# Designing a minibinder against an HTH merR-type protein

The target is an HTH merR-type domain-containing protein from Chloroflexota.

Target sequence: MQQASELWDDPCYAIGVAAEMVSLHPQTLRRYEEFGLVVPARRAGRRRYSPRDIERLQHISSLSNELGLNLAGVEVIIRLNTRVDEMQAELEELRTDRMRQEAQIAALQAELCRRDAPAHTHREHAGAPAPVTVSGAIETPTQ

Starting binder: SPREQLREFIEELRPRNIRKRRKAKRDAERASRAGDPVARDMARQDAADYQGAIELLERLLELLA

This is the structural model for those sequences.
Amino acid sequence: MQQASELWDDPCYAIGVAAEMVSLHPQTLRRYEEFGLVVPARRAGRRRYSPRDIERLQHISSLSNELGLNLAGVEVIIRLNTRVDEMQAELEELRTDRMRQEAQIAALQAELCRRDAPAHTHREHAGAPAPVTVSGAIETPTQ
Amino acid sequence: SPREQLREFIEELRPRNIRKRRKAKRDAERASRAGDPVARDMARQDAADYQGAIELLERLLELLA
């Protein structure tokens, strides 16, 4: 585990320091927490903000200003963005899986054509050959 | 399907915001009984904020229908 990643999540900033760092009032940070936009750690019963929390506070403030939404609306948008990112990652995984399966099918079709060409062409063609598909049509046919 | 998955996610957010609006309304009533108009007005504003989020979510569900 890298020491730098531990510092990024280290809850070291008190609410007054965090508020100053993001140019907000401490009461604004309390409202952000109330709306579920940030969840600072507790140390000795006091809020402590990590550098990751500071980055999140800056992002929330920017979205609030850019979209003109109240804080509950900003929270909805952030959750939707996260969900869209998750769905996009799932789509990429499915696309990769589909490409792998298509390559496997093409390899199996090529193998079947090799088996039929030398010895089985006449015995097997009553039912028509399995399709030599688009993947085979890209190349010049050879015997 | 991505559309159906997004709809289900939005449908889960809606009751969450309804519960938060209900809590804010209870907090406003409590502050009113305690004679604290500042706390009452803040809680009423929170309830209005959650109402806006609920309306946003309902509009999004209409777009996904």
């Amino acid at each position: 585990m890298q020491q730098a990643s531990e510092l990024w999540d280290d809850p070291c900033y008190a609410i007054g320091v965090a508020a100053e760092m993001v140019s907000l009032h401490p009461q604004t940070l309390r409202r952000y927490e109330e709306f579920g936009l940030v969840v600072p750690a507790r140390r000795a019963g006091r809020r402590r903000y990590s550098p990751r929390d500071i980055e999140r506070l800056q992002h929330i403030s920017s979205l609030s200003n850019e979209l003109g939404l109240n804080l509950a609306g900003v929270e909805v948008i952030i959750r939707l963005n996260t969900r869209v990112d998750e769905m996009q990652a799932e789509l990429e995984e499915l696309r990769t899986d589909r490409m792998r399966q298509e390559a496997q099918i093409a390899a199996l079709q090529a193998e079947l054509c090799r088996r039929d060409a030398p010895a089985h062409t006449h015995r097997e063609h009553a039912g028509a050959p399995a399709p030599v598909t688009v993947s085979g049509a890209i190349e010049t046919p050879t015997q | 399907s991505p559309r159906e998955q997004l709809r289900e996610f939005i449908e889960e957010l809606r009751p969450r915001n309804i519960r938060k609006r209900r809590k804010a309304k209870r907090d406003a009533e409590r502050a009113s009984r305690a004679g604290d108009p500042v706390a009452r007005d803040m809680a009423r504003q929170d309830a209005a904020d959650y109402q806006g989020a609920i309306e946003l979510l309902e509009r999004l569900l209409e777009l996904l229908a």

Every structure and binding effect here is a computer prediction, not a measurement.

## Candidate 1

The binder receives arginine in place of Gln5, aspartate in place of Leu6 and serine in place of Leu56. In helix 1, Gln5 hydrogen-bonds to target Arg83 and Leu6 rests on target Met87; in helix 2, Leu56 covers target Gly73, Val76 and Ile77.

Per the model, binding moves downward from the running best, still the starting design. No reliable arrangement emerges. Losing two nonpolar contacts may hurt, as may setting arginine beside arginine.

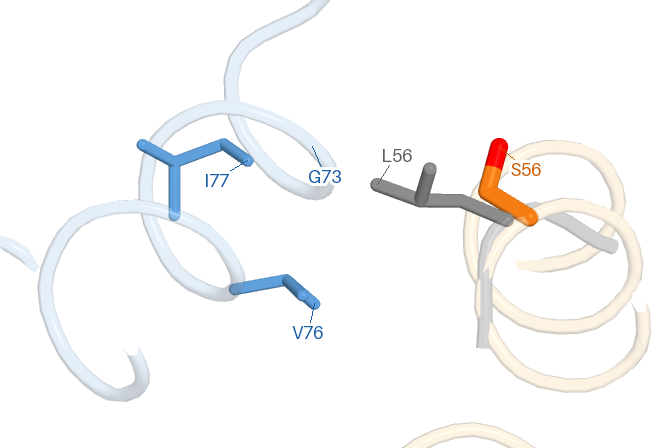
Serine in place of Leu56, overlaid on the earlier pose by target Gly73, Val76 and Ile77, with the old side chain gray, the new orange and target residues blue. These views use one predicted model apiece and draw its polar contacts as dashes; the text counts only contacts that most of the models share.

## Candidate 2

Here the binder has isoleucine in place of both Phe9 and Arg16, and glutamate in place of Asp49. Phe9 lies against target Arg79, Leu80 and Arg83. Arg16 pairs with target Glu75, near the like-charged Arg79. Asp49, in helix 2, forms a salt bridge with target Arg31, contacts Phe35 and hydrogen-bonds through its backbone to the target's loop residue Asn70.

These swaps likely disfavor complex formation. The binder's position is uncertain, but losing a ring and a salt bridge could be responsible.

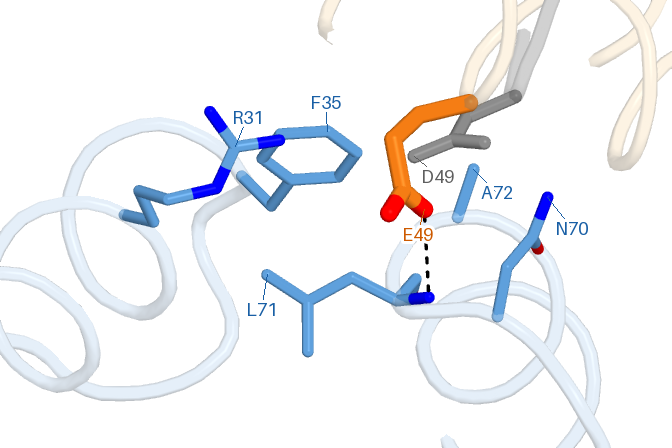
Glutamate in place of Asp49, with target Arg31, Phe35 and Asn70.

## Candidate 3

The swaps are tyrosine in place of Phe9 and asparagine in place of Asp46. Phe9 sits on target Arg79, Leu80 and Arg83, while Asp46, in helix 2, pairs with target Arg31 but lies near the equally negative Glu34.

Against the target, this variant is predicted to perform far better than the running best, and replaces it. Tyr9 keeps the ring's contacts. Asn46 hydrogen-bonds to both target Arg31 and Glu34 and touches Phe35. A neutral amide plausibly suits this mixed-charge patch, though either swap could supply the gain.

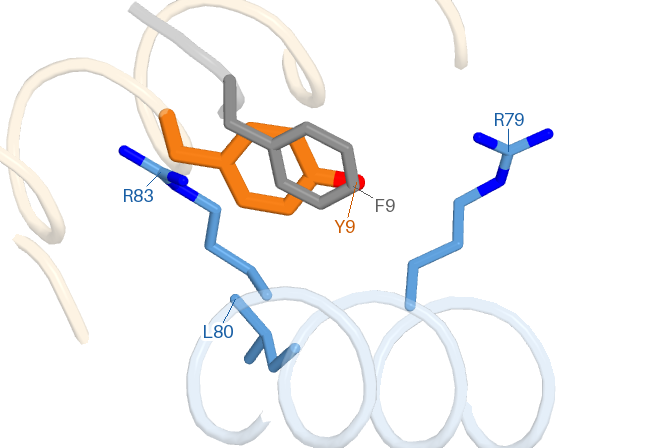
Tyrosine in place of Phe9, with target Arg79, Leu80 and Arg83.

## Candidate 4

Helix 2 takes lysine in place of Asn46, tyrosine in place of Asp49 and methionine in place of Tyr50. The outgoing residues all touch target Phe35; Asn46 also bonds to target Arg31 and Glu34, Asp49 to Arg31 and Asn70, and Tyr50 meets Ala72.

The predicted outcome for target engagement is a large loss, with no dependable pose. Target Arg31 may lose its acidic partner while gaining a positive neighbor.

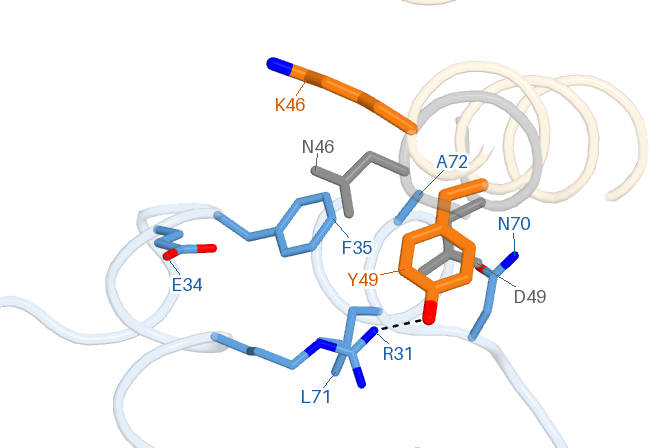
Tyrosine in place of Asp49 and lysine in place of Asn46, with target Arg31, Glu34 and Phe35.

## Candidate 5

This candidate has glutamate in place of both Gln5 and Asn46, and isoleucine in place of Leu56. The two amides hydrogen-bond to target Arg83 and to target Arg31 and Glu34, respectively. Leu56 now only grazes target Leu69, Gly73, Val76 and Ile77.

Modelled binding falls sharply relative to the running best, and the docking is unresolved. Glu46 may restore the repulsion with target Glu34.

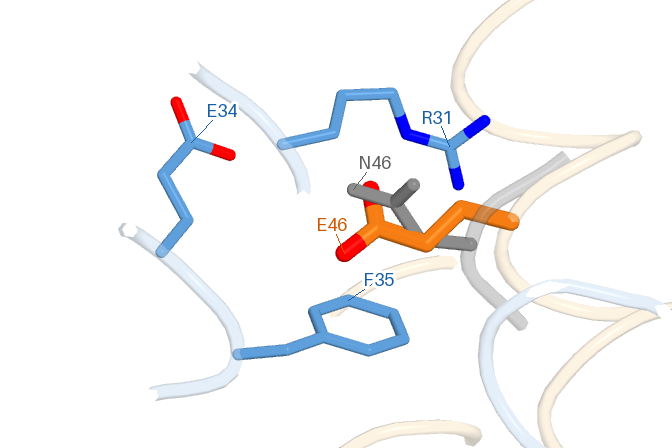
Glutamate in place of Asn46, with target Arg31, Glu34 and Phe35.

## Candidate 6

The binder takes glutamate in place of Arg30, which has no lasting target contact, and lysine in place of Met42, a helix 2 residue that brushes target Gln27 and Glu34.

The pair likely leaves complex formation about unaffected, and is not kept. Glu30 makes no steady contact, while Lys42 forms a salt bridge with target Glu34. Perhaps the cost of shedding water offsets that attraction.

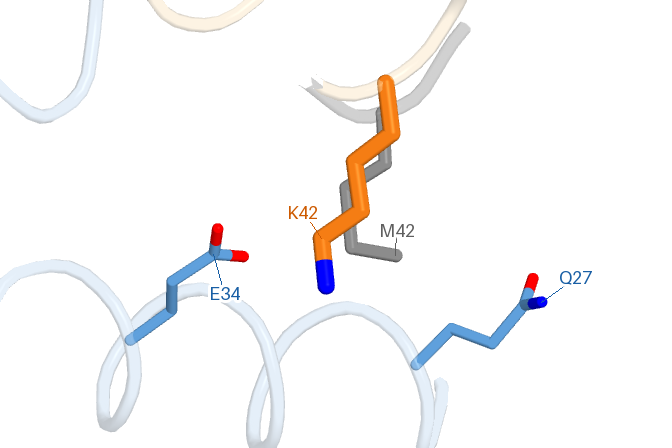
Lysine in place of Met42, with target Gln27 and Glu34.

## Candidate 7

The swaps are valine in place of Ile10, tryptophan in place of Ala53 and isoleucine in place of Leu57. The originals contact target Leu80, Ala72 and Val76, respectively.

This variant is expected to perform far worse than the running best, and cannot be placed with confidence. Where alanine meets alanine, there is probably little room for tryptophan.

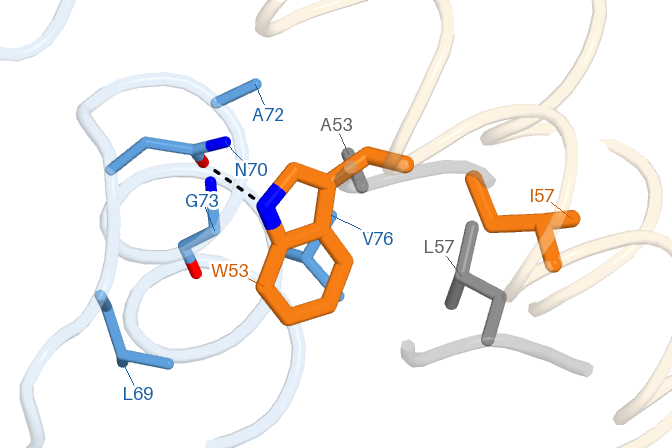
Tryptophan in place of Ala53 and isoleucine in place of Leu57, with target Ala72, Gly73 and Val76.

## Candidate 8

Next come aspartate in place of Tyr9, which lies on target Arg79, Leu80 and Arg83, and valine in place of Leu57, which meets target Val76.

The computed outcome is a heavy loss of engagement, without a trustworthy pose. Aspartate complements the arginines' charge, but both swaps shrink side chains and may uncover nonpolar surface.

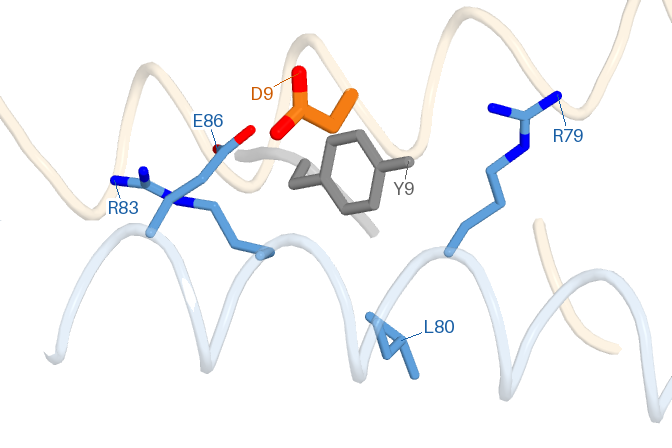
Aspartate in place of Tyr9, with target Arg79, Leu80 and Arg83.

## Candidate 9

The binder receives isoleucine in place of both Leu6 and Ala53, and glycine in place of Asp49. Leu6 skims target Leu80, Ala53 meets target Ala72, and Asp49 engages target Arg31, Phe35 and Asn70.

Per the model, binding moves steeply downward, and no clear complex results. Glycine cannot form the salt bridge and tends to weaken helices, while Ile53 may crowd the target.

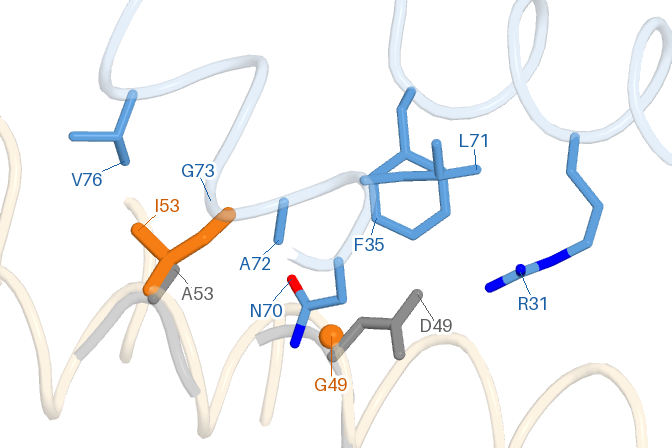
Glycine in place of Asp49 and isoleucine in place of Ala53, overlaid on the earlier pose by target Arg31, Phe35 and Ala72.

## Candidate 10

This candidate carries glutamine in place of Tyr9 and phenylalanine in place of both Tyr50 and Leu56. Tyr9 covers target Arg79, Leu80 and Arg83; Tyr50 contacts target Phe35 and Ala72; Leu56 lightly touches target Leu69, Gly73, Val76 and Ile77.

Together they likely disfavor complex formation strongly, and the pose is indeterminate. Losing the ring at position 9 is one suspect, and added bulk at 56 is another.

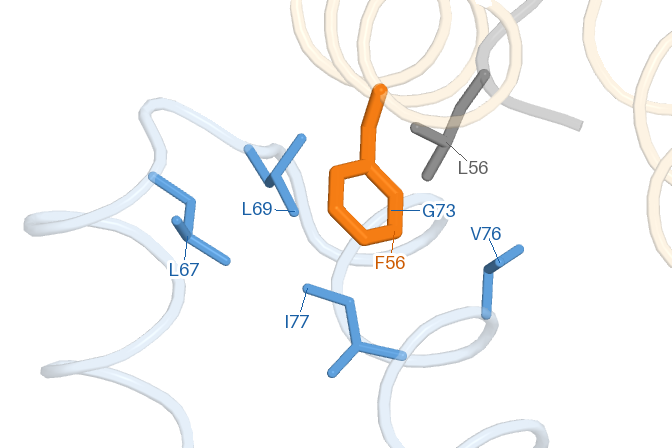
Phenylalanine in place of Leu56, with target Leu69, Gly73, Val76 and Ile77.

## Candidate 11

Helix 2 takes serine in place of Gln45, which grazes target Arg31, and valine in place of Leu56, loosely touching target Leu69, Gly73, Val76 and Ile77.

The variant is predicted to do far worse than the running best, with no settled orientation. Such light contacts hardly explain this, though both newcomers are poorer helix formers.

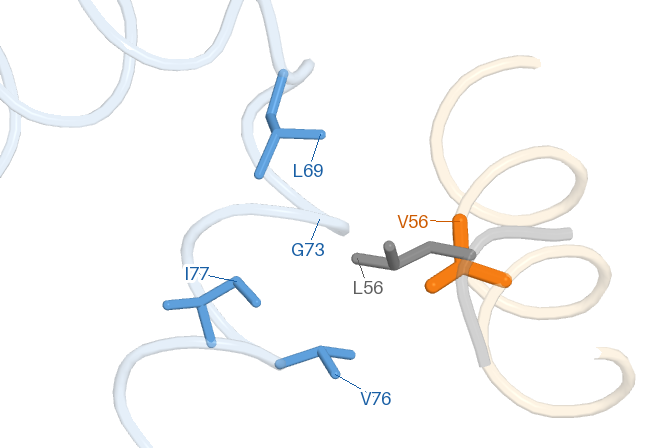
Valine in place of Leu56, with target Leu69, Gly73, Val76 and Ile77.

## Candidate 12

Helix 1 takes glutamate in place of Tyr9, the ring on target Arg79, Leu80 and Arg83, and lysine in place of Arg16, the partner of target Glu75.

For engagement, the modelled outcome is a large loss, and the geometry is uncertain. Since lysine preserves the charge, the missing ring seems the likelier cause.

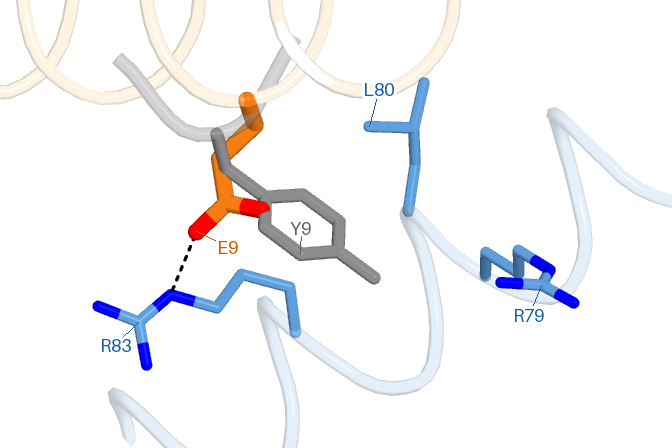
Glutamate in place of Tyr9, with target Arg79, Leu80 and Arg83.

## Candidate 13

The swaps are leucine in place of Glu11, lysine in place of Met42 and alanine in place of Leu63. Met42 brushes target Gln27 and Glu34; the others have no steady target contact.

Predicted binding moves upward, making this the running best. Lys42 again pairs with target Glu34, while Leu11 and Ala63 make no lasting contact. The same bridge brought no net gain in candidate 6, so the accompanying swaps probably matter, in ways the contacts do not reveal.

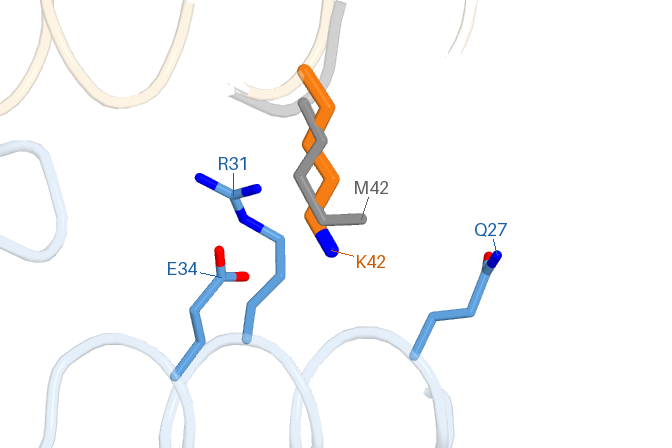
Lysine in place of Met42, with target Gln27, Arg31 and Glu34.

## Candidate 14

Helix 1 receives methionine in place of Ile10, which touches target Leu80, and alanine in place of Pro15, which has no regular target partner.

The pair likely favors complex formation, and is carried forward. Met10 keeps the Leu80 contact, Ala15 stays out of the interface, and binder Leu56 settles onto target Leu69. Removing proline may steady the helix, or flexible methionine may fit better.

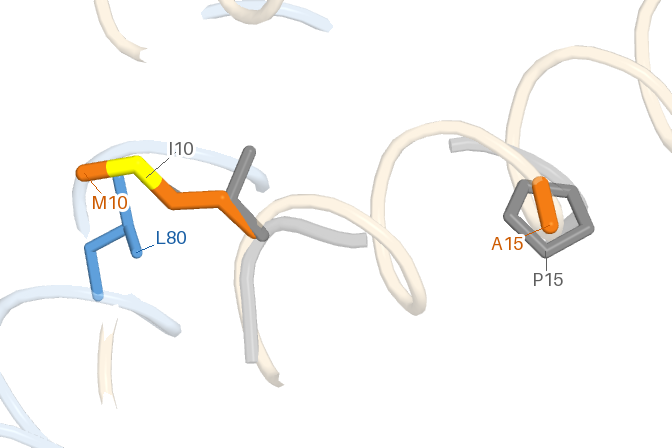
Methionine in place of Ile10 and alanine in place of Pro15, with target Leu80.

## Candidate 15

Here the binder has serine in place of Tyr9, which rests on target Arg79, Leu80 and Arg83, and leucine in place of Arg16, which pairs with target Glu75.

This variant is computed to perform far worse than the running best. Ser9 only hydrogen-bonds to target Arg83, and Leu16 loses contact, though binder Lys20 takes over the bridge to Glu75. With that bridge replaced, lost ring packing is the more plausible cause.

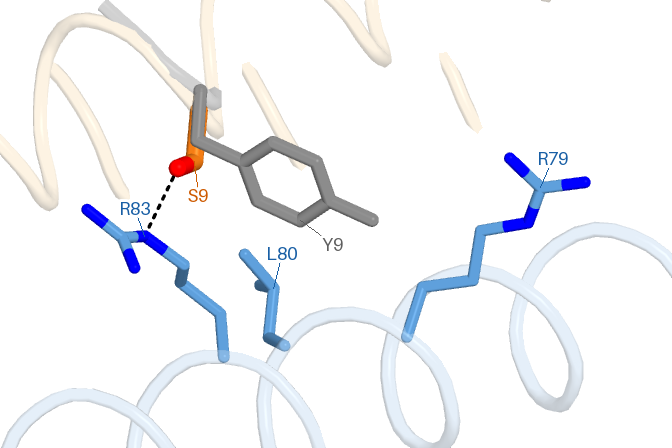
Serine in place of Tyr9, with target Arg79, Leu80 and Arg83.

## Candidate 16

The swaps are phenylalanine in place of Leu6, tyrosine in place of Lys42 and methionine in place of Leu57. Leu6 skims target Leu80, Val84 and Met87; Lys42 pairs with target Glu34; Leu57 contacts target Val76.

The expected outcome is a major loss of engagement. Phe6 presses on target Leu80, Arg83, Val84 and Met87, Tyr42 on Gln27 and Arg31, and Met57 on Val76. Binder Gln45 and Asn46 gain packing against target Arg31 and Phe35, respectively. However, both bonds to target Glu34 vanish, binder Met10 leaves Leu80, and binder Leu56 leaves Val76. The new rings may displace more useful contacts.

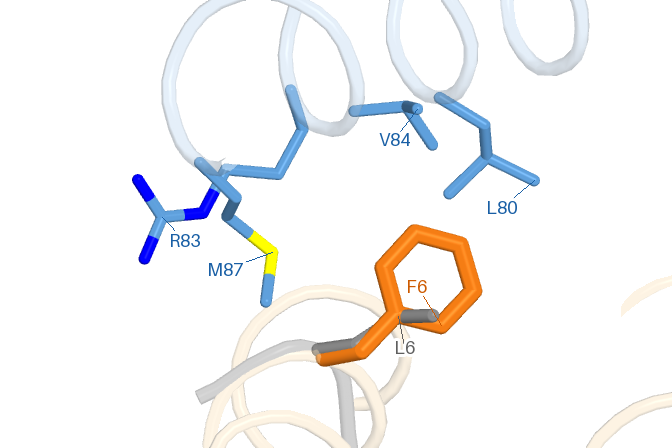
Phenylalanine in place of Leu6, with target Leu80, Arg83, Val84 and Met87.

## Candidate 17

The binder takes methionine in place of Leu13, histidine in place of Asp49 and phenylalanine in place of Leu60. Leu13 lies on target Arg79 and Leu80, Asp49 engages target Arg31, Phe35 and Asn70, and Leu60 grazes target Leu80.

Per the model, binding moves downward from the running best. Met13 adds target Val76, Phe60 rests on target Ile77 and Leu80, and binder Leu6 and Asn46 gain contacts with target Met87 and Phe35, respectively. His49 keeps Phe35 and Asn70 and bonds to the backbone of target Leu71, but loses the Arg31 salt bridge, which may outweigh these additions.

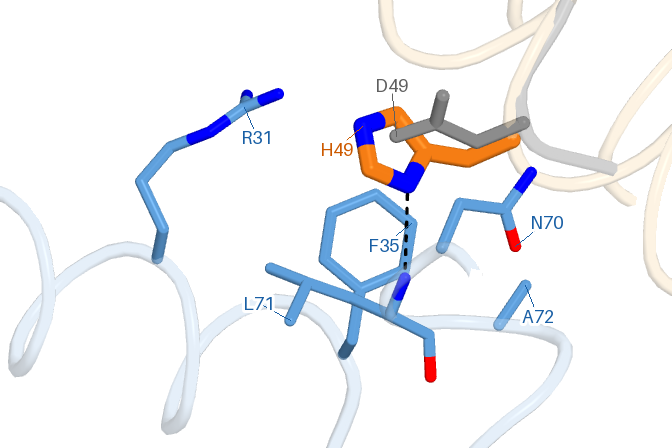
Histidine in place of Asp49, with target Arg31, Phe35, Asn70 and Leu71.

## What the predictions favor

The best design overall is candidate 14, which includes the swaps of candidates 3 and 13. It is predicted to bind far better than the start, with a confidently modelled interface.

Final binder: SPREQLREYMLELRARNIRKRRKAKRDAERASRAGDPVARDKARQNAADYQGAIELLERLLEALA

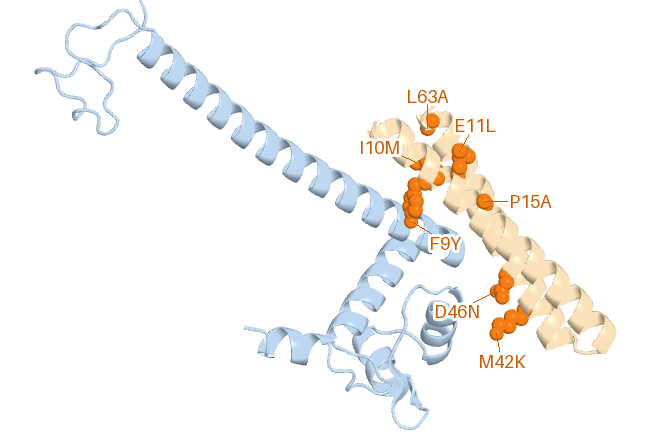
The final complex, with the target pale blue, the binder pale orange and side chains that differ from the start as orange spheres.

Because swaps always come in groups, single-position preferences are inferences. On binder helix 1, the predictions favor an aromatic ring at 9 over target Arg79, Leu80 and Arg83, supported by nonpolar Met10 and Leu13. Gln5 and Arg16 supply polar partners for target Arg83 and Glu75.

On helix 2, they favor aspartate at 49 for target Arg31, and neutral asparagine at 46 near target Glu34, with lysine at 42 a compatible addition. Tyr50 covers target Phe35, small Ala53 fits against target Ala72, and leucines at 56 and 57 meet the nonpolar patch around target Val76. Alanine in place of Pro15 may help from outside the interface.

The modelled losses argue against removing the ring at 9, replacing Asp49 or either of those leucines, putting a charge at 46, enlarging Ala53, or adding bulk at the expense of established contacts.